# Changing a minibinder against Mediator subunit 8

The target was Mediator of RNA polymerase II transcription subunit 8, from Sordariales.

Target sequence: MASNHPTQAQPAKDSAQQEEEKLEDALYHLNQLHLQLRRLRSALPRMLEPLNTKQPSPEAMYAAFMQSVDSTTKELGSFRDALGSPETKAIWNRVNASQKRDPKGIKQWRAVDDPFWGDPDRKRMKTE

Starting binder: MSIEEKLKKIEEEKEEWKEEAKKLFAKAAKKYGLGGSYEIREEIFIELADEILEEEKLVIILNN

Co-folded model of the target and the binder:
């Protein structure tokens, strides 16, 4: 008759710590998406800048514009990939499952409630 | 600000970028003497800007 001692070695605190780590990972991921989006938005004025800047020739202006378009297109693709990634979908699935069980208990998340929102130095909890 | 207001501001921003692009492409065409192929280049910017701002609308929806 074996006692279930390993189960008792992981009390409810460890389970709560695992949920806190999942929340921190999700917030890290959302922050990275936010930073990517901000960079994408900054590309808009950058793409137009060659048109408003002195250029040595029409060919030079066209090359600068097309280079910015190519770079922005690649970054948009990366953002779309990140937005459709398994990590992002897992976040959506957790929100949907929580809403089905307790739709009135779900608080609206706000960027101002996260002290690390928009911080480019934000670190993933499990990397060290 | 409500989700509807945020989304409406994004649509307004799309129109602002379209108008700014039209001004700058027309100015560049006049300055460098460029012809009708220039309209294709303007459309490249406008389409990409619209796509980027549509992604922002999606992020706004997901954050709520």
């Amino acid at each position: 008759m074996a006692s279930n001692h390993p189960t008792q070695a992981q009390p409810a605190k460890d389970s709560a710590q695992q949920e806190e780590e999942k929340l921190e990972d999700a917030l890290y991921h959302l922050n990275q998406l936010h930073l990517q989006l901000r960079r994408l938005r900054s590309a808009l004025p950058r793409m137009l800048e060659p048109l408003n800047t002195k250029q040595p020739s029409p060919e030079a202006m066209y090359a600068a514009f097309m280079q910015s378009v190519d770079s922005t297109t690649k970054e948009l693709g990366s953002f779309r990939d990140a937005l459709g990634s398994p990590e992002t979908k897992a976040i959506w699935n957790r929100v949907n499952a929580s809403q089905k069980r307790d739709p009135k208990g779900i608080k609206q998340w706000r960027a101002v409630d996260d002290p690390f929102w928009g911080d480019p130095d934000r670190k993933r909890m499990k990397t060290e | 600000m409500s989700i509807e207001e945020k989304l409406k501001k994004i649509e307004e921003e799309k129109e602002e970028w379209k108008e700014e692009a039209k001004k700058l492409f027309a100015k560049a065409a006049k300055k460098y003497g460029l012809g009708g192929s220039y309209e294709i280049r303007e459309e490249i910017f406008i389409e990409l800007a619209d796509e980027i701002l549509e992604e922002e609308k999606l992020v706004i929806i997901l954050n709520n």

All structures and binding outcomes here were computed, with designs compared by a predicted interface score and nothing measured at the bench.

## The charged positions and the middle of helix 2

The first design combined Glu16Arg in the binder's helix 1 with Ile40Lys in helix 2, and was far inferior to the starting binder by the score. Neither original residue had a steady hold on the target, yet the variant could not be placed with confidence. Both changes added positive charge, which might have disturbed the binder's own helices, but the contacts offered no explanation.

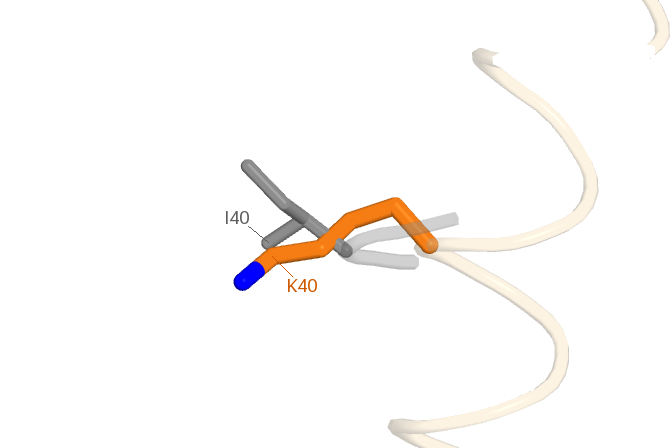
Ile40Lys, with no target residue near enough to draw; close-ups show the old side chain in gray, the new one in orange and target residues in blue. Throughout, dashed lines are the polar contacts of just the one model drawn; only those that persist from model to model count as bonds in the text.

Glu13Gln with Glu51Gln also scored as far inferior. The binder's Glu13 and Glu51 had formed salt bridges with target Arg41 and Arg80, respectively. The glutamines kept both partners through hydrogen bonds, and Gln51 still lay against target Leu76, though nearby packing shifted. Glutamine has nearly the shape of glutamate without its charge, so I inferred that charge mattered at one or both sites.

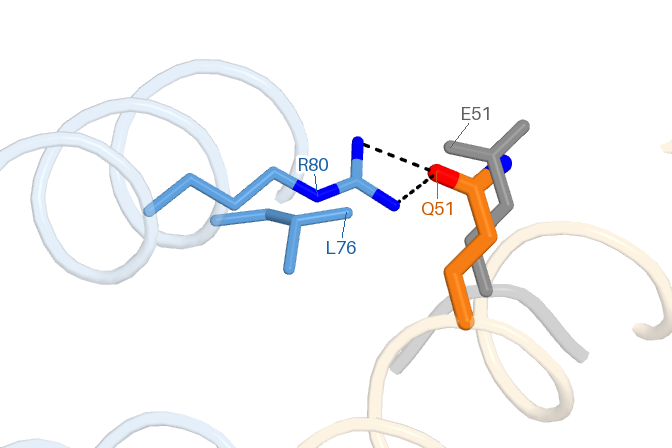
Glu51Gln beside target Leu76 and Arg80.

By the score, Glu13Arg with Leu48Phe was far inferior too, and it gave no reliable binding mode. The first change put a positive side chain where target Arg41 had found a negative partner. The second put a rigid ring where the binder's Leu48 had fitted against target Met47 and Thr72. Repulsion, crowding or both could have been responsible.

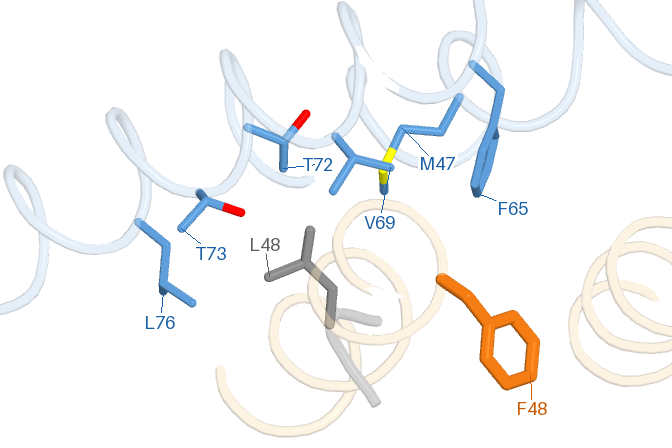
Leu48Phe laid onto the earlier design's pose, among target Met47, Phe65, Val69, Thr72, Thr73 and Leu76.

## The two ends of helix 2

Ser37Glu with Val59Phe was superior by the score and became the running best, so both changes were carried forward. The binder's Ser37 had made no lasting contact, and Glu37 only grazed target Tyr62. At the other end of the helix, Val59 had touched target Leu37 and Phe79. Phe59 kept those and reached Leu33, His34 and Leu83 as well. Fuller coverage of this largely hydrophobic patch seemed the likelier source of the gain, although neither change was tested alone.

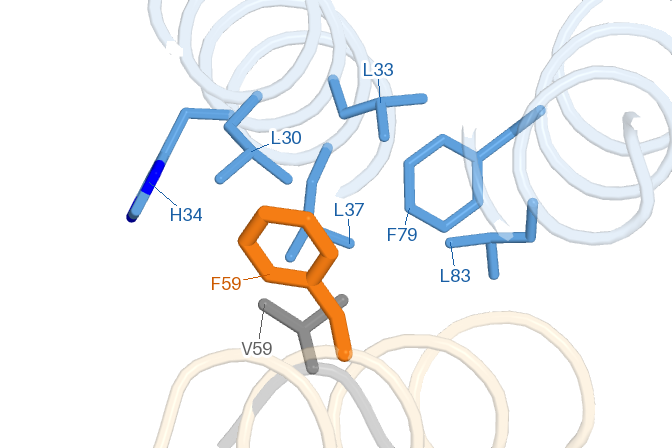
Val59Phe among target Leu30, Leu33, His34, Leu37, Phe79 and Leu83.

## The central hydrophobic surface and the loop

Glu13Asp with Phe25Leu proved far inferior to the new running best, and its placement on the target was uncertain. Aspartate kept the charge of the binder's Glu13 but was one carbon shorter, perhaps too short to reach target Arg41. The binder's Phe25 had rested on target Leu51 and Phe65, and leucine offered them less surface and no aromatic ring. Both changes looked conservative, but at least one was poorly tolerated.

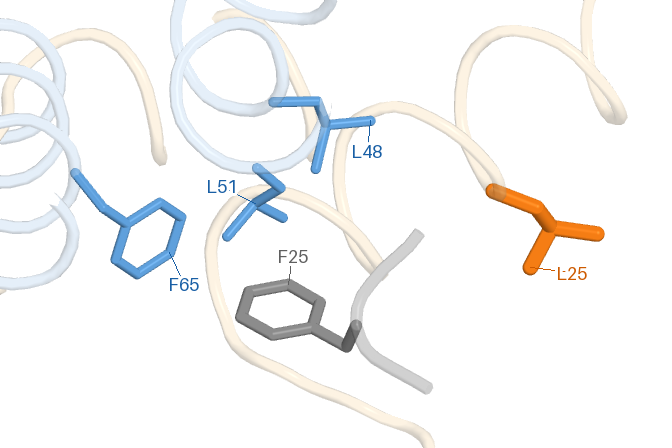
Phe25Leu laid onto the earlier design's pose, near target Leu48, Leu51 and Phe65.

The score rated Tyr38Lys with Leu48Tyr far inferior as well. The binder's Tyr38 had leaned on target Tyr62, while its Leu48 sat among target Met47, Val69 and Thr72. No dependable complex emerged for the variant. Lysine gave up an aromatic contact, and tyrosine brought bulk and a hydroxyl into a mostly nonpolar site. A ring at binder position 48 had again accompanied a large drop, though again with a second change present.

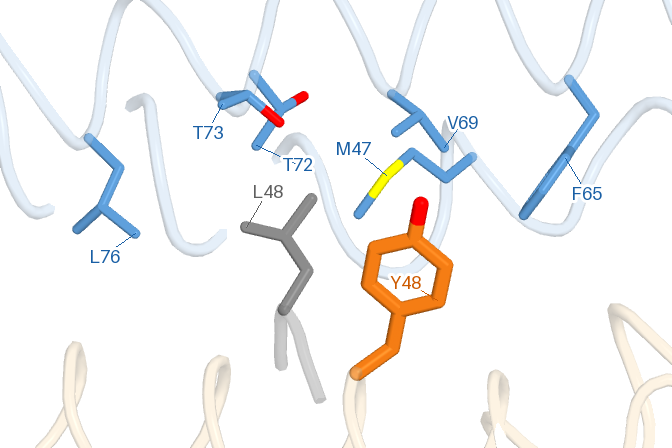
Leu48Tyr laid onto the earlier design's pose, among target Met47, Phe65, Val69, Thr72, Thr73 and Leu76.

Leu34Ser with Leu48Ile was about level with the running best and was not kept. In the binder's loop, Ser34 lost the contacts that leucine had made with target Pro58 and Tyr62. Ile48 held on to target Met47 and Val69 but let go of Thr72. Elsewhere, the binder's Ile52 gained target Arg41 and Leu44, while its Lys27 and Ala28 each lost a contact. The loop leucine appeared dispensable, and position 48 seemed to accept another aliphatic side chain of the same size.

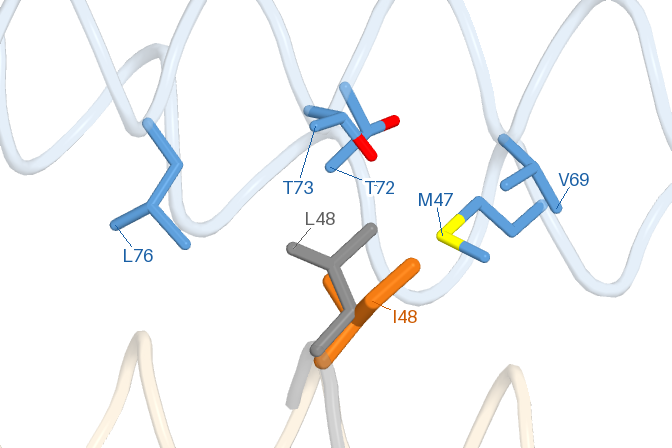
Leu48Ile with target Met47, Val69, Thr72, Thr73 and Leu76.

Trp17Ile with Tyr32Asn came out far inferior by the score, with no convincing bound arrangement. The binder's Trp17 had spread across target Leu44, Pro45 and Leu48. Its Tyr32 had packed against target Pro58 and Met61 and hydrogen-bonded to the backbone of Gln55. Isoleucine could not be expected to cover the area of an indole, and asparagine kept polar groups without tyrosine's reach. Helix 1 had thus lost two broad contacts at once.

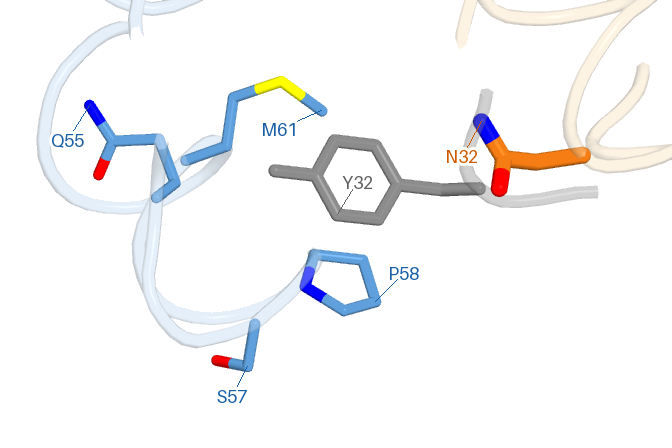
Tyr32Asn laid onto the earlier design's pose, near target Gln55, Ser57, Pro58 and Met61.

Leu24Val with Phe59Tyr was neither clearly superior nor inferior, and the running best stood. Though smaller than leucine, the binder's Val24 still met target Leu48, Leu51 and Asn52. Tyr59 retained target Leu37, Phe79 and Leu83 but lost Leu33 and His34, while the binder's Glu55 picked up Leu83. This suggested that either ring could serve at position 59, and that the contacts with Leu33 and His34 were not essential.

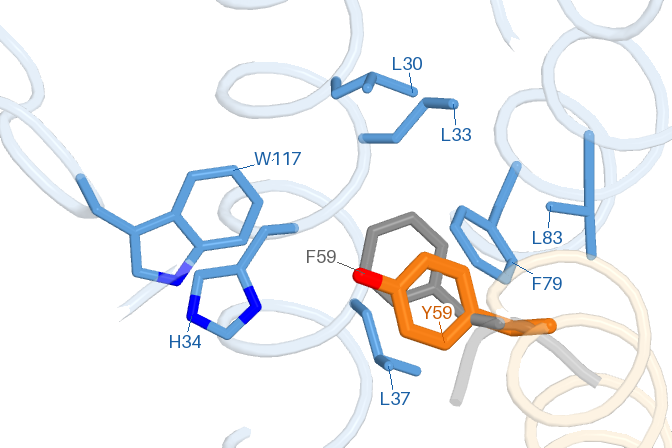
Phe59Tyr with target Leu30, Leu33, His34, Leu37, Phe79, Leu83 and Trp117.

## The periphery and the face of helix 1

Ile3Leu with Ile40Lys was superior by the score, and this design took over as the running best with both changes. Neither position touched the target consistently before or after, and a hydrogen bond from the binder's Lys27 to target Asn52 disappeared, so the contacts did not account for the gain. Leucine and lysine both favor helices more than isoleucine does, which may have helped the binder's fold. The return of Ile40Lys also cast suspicion on Glu16Arg in the first design, although the backgrounds differed.

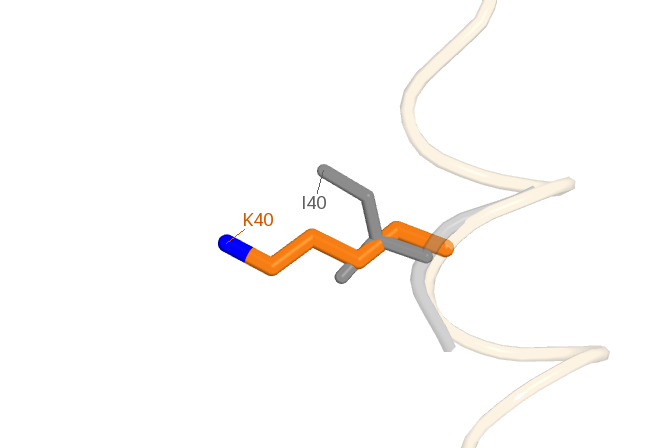
Ile40Lys, with no target residue close enough to be shown.

Against this running best, Trp17Val with Leu24Tyr was far inferior, and the prediction settled on no trustworthy complex. Valine removed most of the side chain that had covered target Leu44, Pro45 and Leu48. Tyrosine added bulk where the binder's Leu24 had fitted against target Leu48, Leu51 and Asn52. Since both designs with an aliphatic residue at position 17 had fared badly, I suspected the loss of tryptophan, but crowding at position 24 was also plausible.

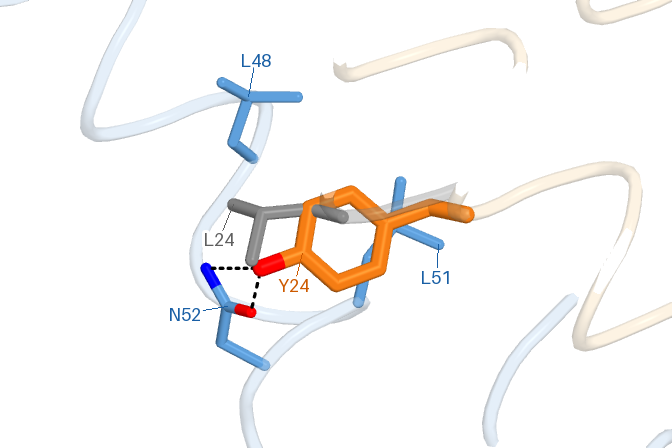
Leu24Tyr beside target Leu48, Leu51 and Asn52.

## The binder's C terminus

For Leu62Val with Asn63Asp, the score was far inferior. The binder's Val62 still touched target Trp92, as leucine had. Asn63 had brushed target Leu30, Trp92 and Arg110, whereas Asp63 lay against Trp109. Farther away, the binder's Tyr38 and Ile52 gained contacts while its Leu34 and Ile44 lost some. These exchanges did not readily explain so large a drop. Valine's weaker helix preference, or a negative charge at the helix's C-terminal end, might have contributed.

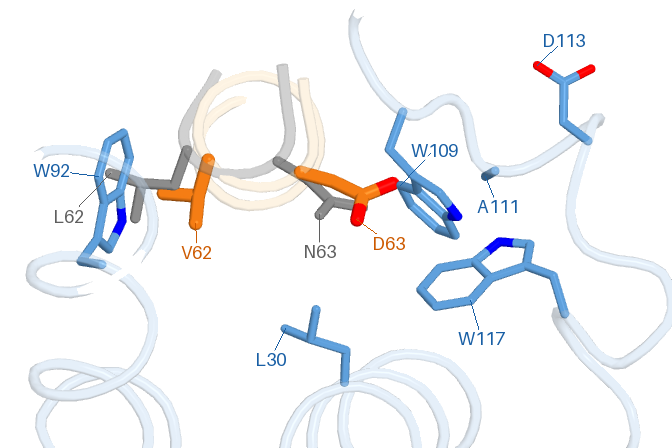
Leu62Val and Asn63Asp with target Leu30, Trp92, Trp109, Ala111, Asp113 and Trp117.

## Helix 2 along the target's aromatic and leucine patches

Arg41Lys with Ala49Arg was inferior by the score, though less severely. The binder's Arg41 had packed against target Tyr62 and Phe65, and lysine kept both and added Met66. Arg49 pressed on target Leu44, which alanine had only skimmed. The binder's Ile52 traded target Leu76 for Leu44, and Lys27 regained its hydrogen bond to Asn52. Added contacts were evidently no guarantee of a better score. Arginine's flat guanidinium may have suited the aromatic patch better than lysine's amine, or the new charge may have sat poorly beside Leu44.

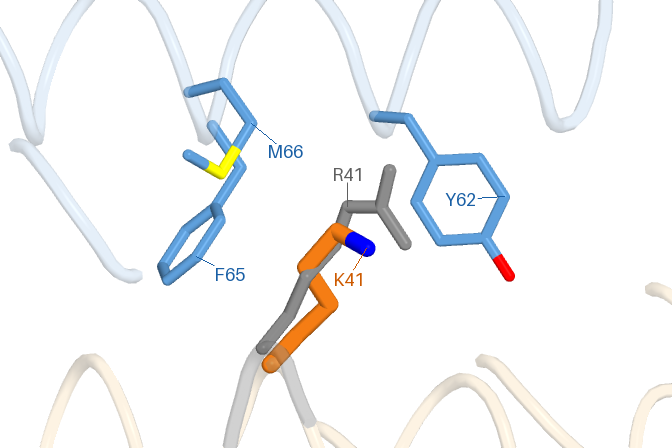
Arg41Lys against target Tyr62, Phe65 and Met66.

Trp17Tyr with Arg41Tyr was far inferior and could not be positioned reliably. At binder position 17, tyrosine offered a smaller, more polar ring to target Leu44, Pro45 and Leu48. At binder position 41, it replaced a flexible, charged side chain beside target Tyr62 and Phe65 with a stiff, neutral one. Aromatic character alone was apparently not enough at one or both sites.

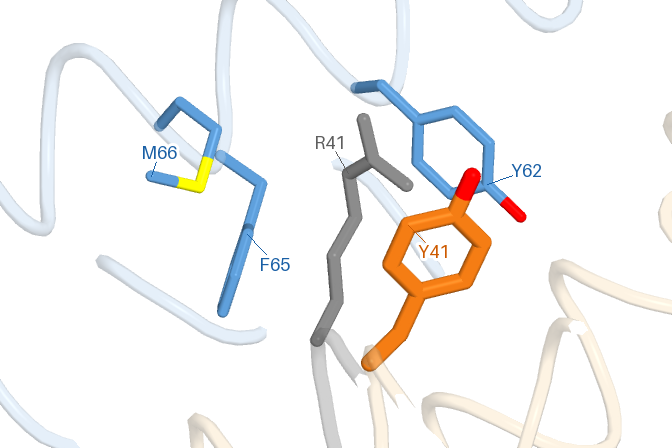
Arg41Tyr laid onto the earlier design's pose, beside target Tyr62, Phe65 and Met66.

The score placed Glu20Met with Ile52Val far below the running best, and the binding mode was again unresolved. The binder's Glu20 had made only glancing contact with target Leu48, while Ile52 had nestled against target Leu40 and Leu76. Valine, one carbon smaller, may have left a gap between those leucines. Methionine also removed a charge from helix 1, and the two effects could not be separated.

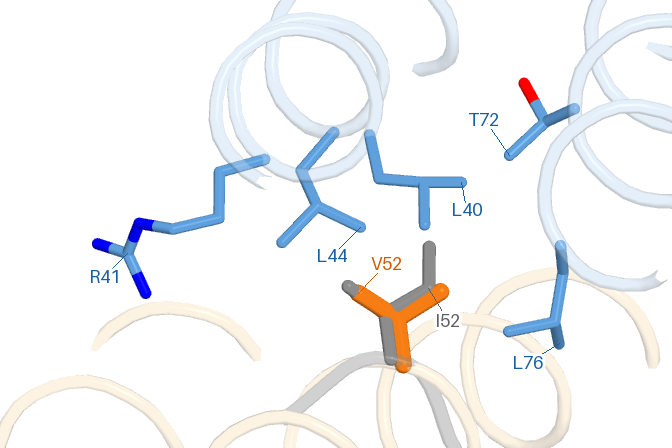
Ile52Val laid onto the earlier design's pose, among target Leu40, Arg41, Leu44, Thr72 and Leu76.

Glu13Asn with Arg41Asp was far inferior by the score, leaving no credible complex to inspect. Asparagine at binder position 13 lacked both the length and the charge behind the salt bridge to target Arg41. Aspartate at binder position 41 offered a short carboxylate to target Tyr62 and Phe65, whose rings generally favor cations or nonpolar surfaces. Either mismatch could have weakened the predicted binding.

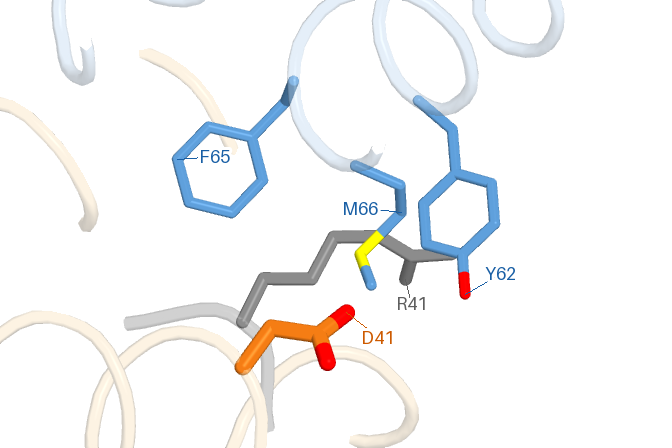
Arg41Asp beside target Tyr62, Phe65 and Met66.

## What the predictions favor

The best design overall carried Ile3Leu, Ser37Glu, Ile40Lys and Val59Phe. It was superior to the starting binder by the score, and its interface was predicted with confidence.

Final binder: MSLEEKLKKIEEEKEEWKEEAKKLFAKAAKKYGLGGEYEKREEIFIELADEILEEEKLFIILNN

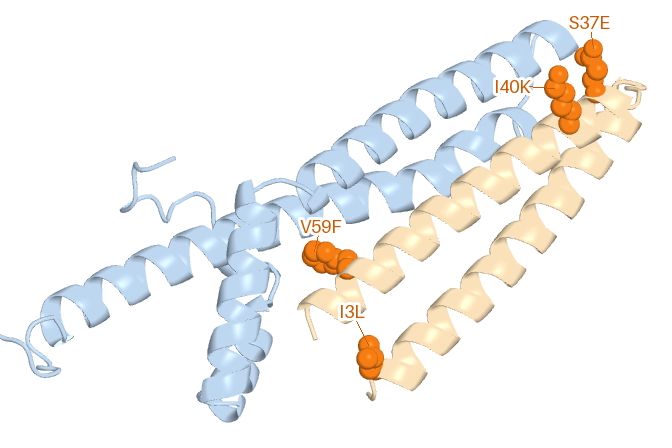
The whole final complex, with the target in pale blue, the binder in pale orange and the side chains that differ from the start as orange spheres.

Because the changes came in pairs, each preference is an inference. The predictions favored a long hydrophobic face on the binder. Helix 1 contributed Trp17, Phe25 and Tyr32, with leucine or valine at 24, covering the target from Leu44 to Phe65. Helix 2 contributed Ile44 and Phe45, both untested, along with leucine or isoleucine at 48, Ile52 against target Leu40 and Leu76, and Leu62 against target Trp92. At binder position 59, the favored designs had phenylalanine or tyrosine over target Leu37, Phe79 and Leu83.

Around that face, the modelled complex paired the binder's Glu13 and Glu56 with target Arg41, and its Glu51 and Glu55 with target Arg80. Arginine remained the preferred residue at binder position 41, against target Tyr62 and Phe65.

The predictions argued against replacing Glu13, Trp17 or the binder's Arg41, since every design that did so was inferior, and against rings at binder position 48. With less evidence, they also disfavored neutralizing Glu51, enlarging Leu24, or shrinking Phe25, Tyr32, Ile52 or Leu62.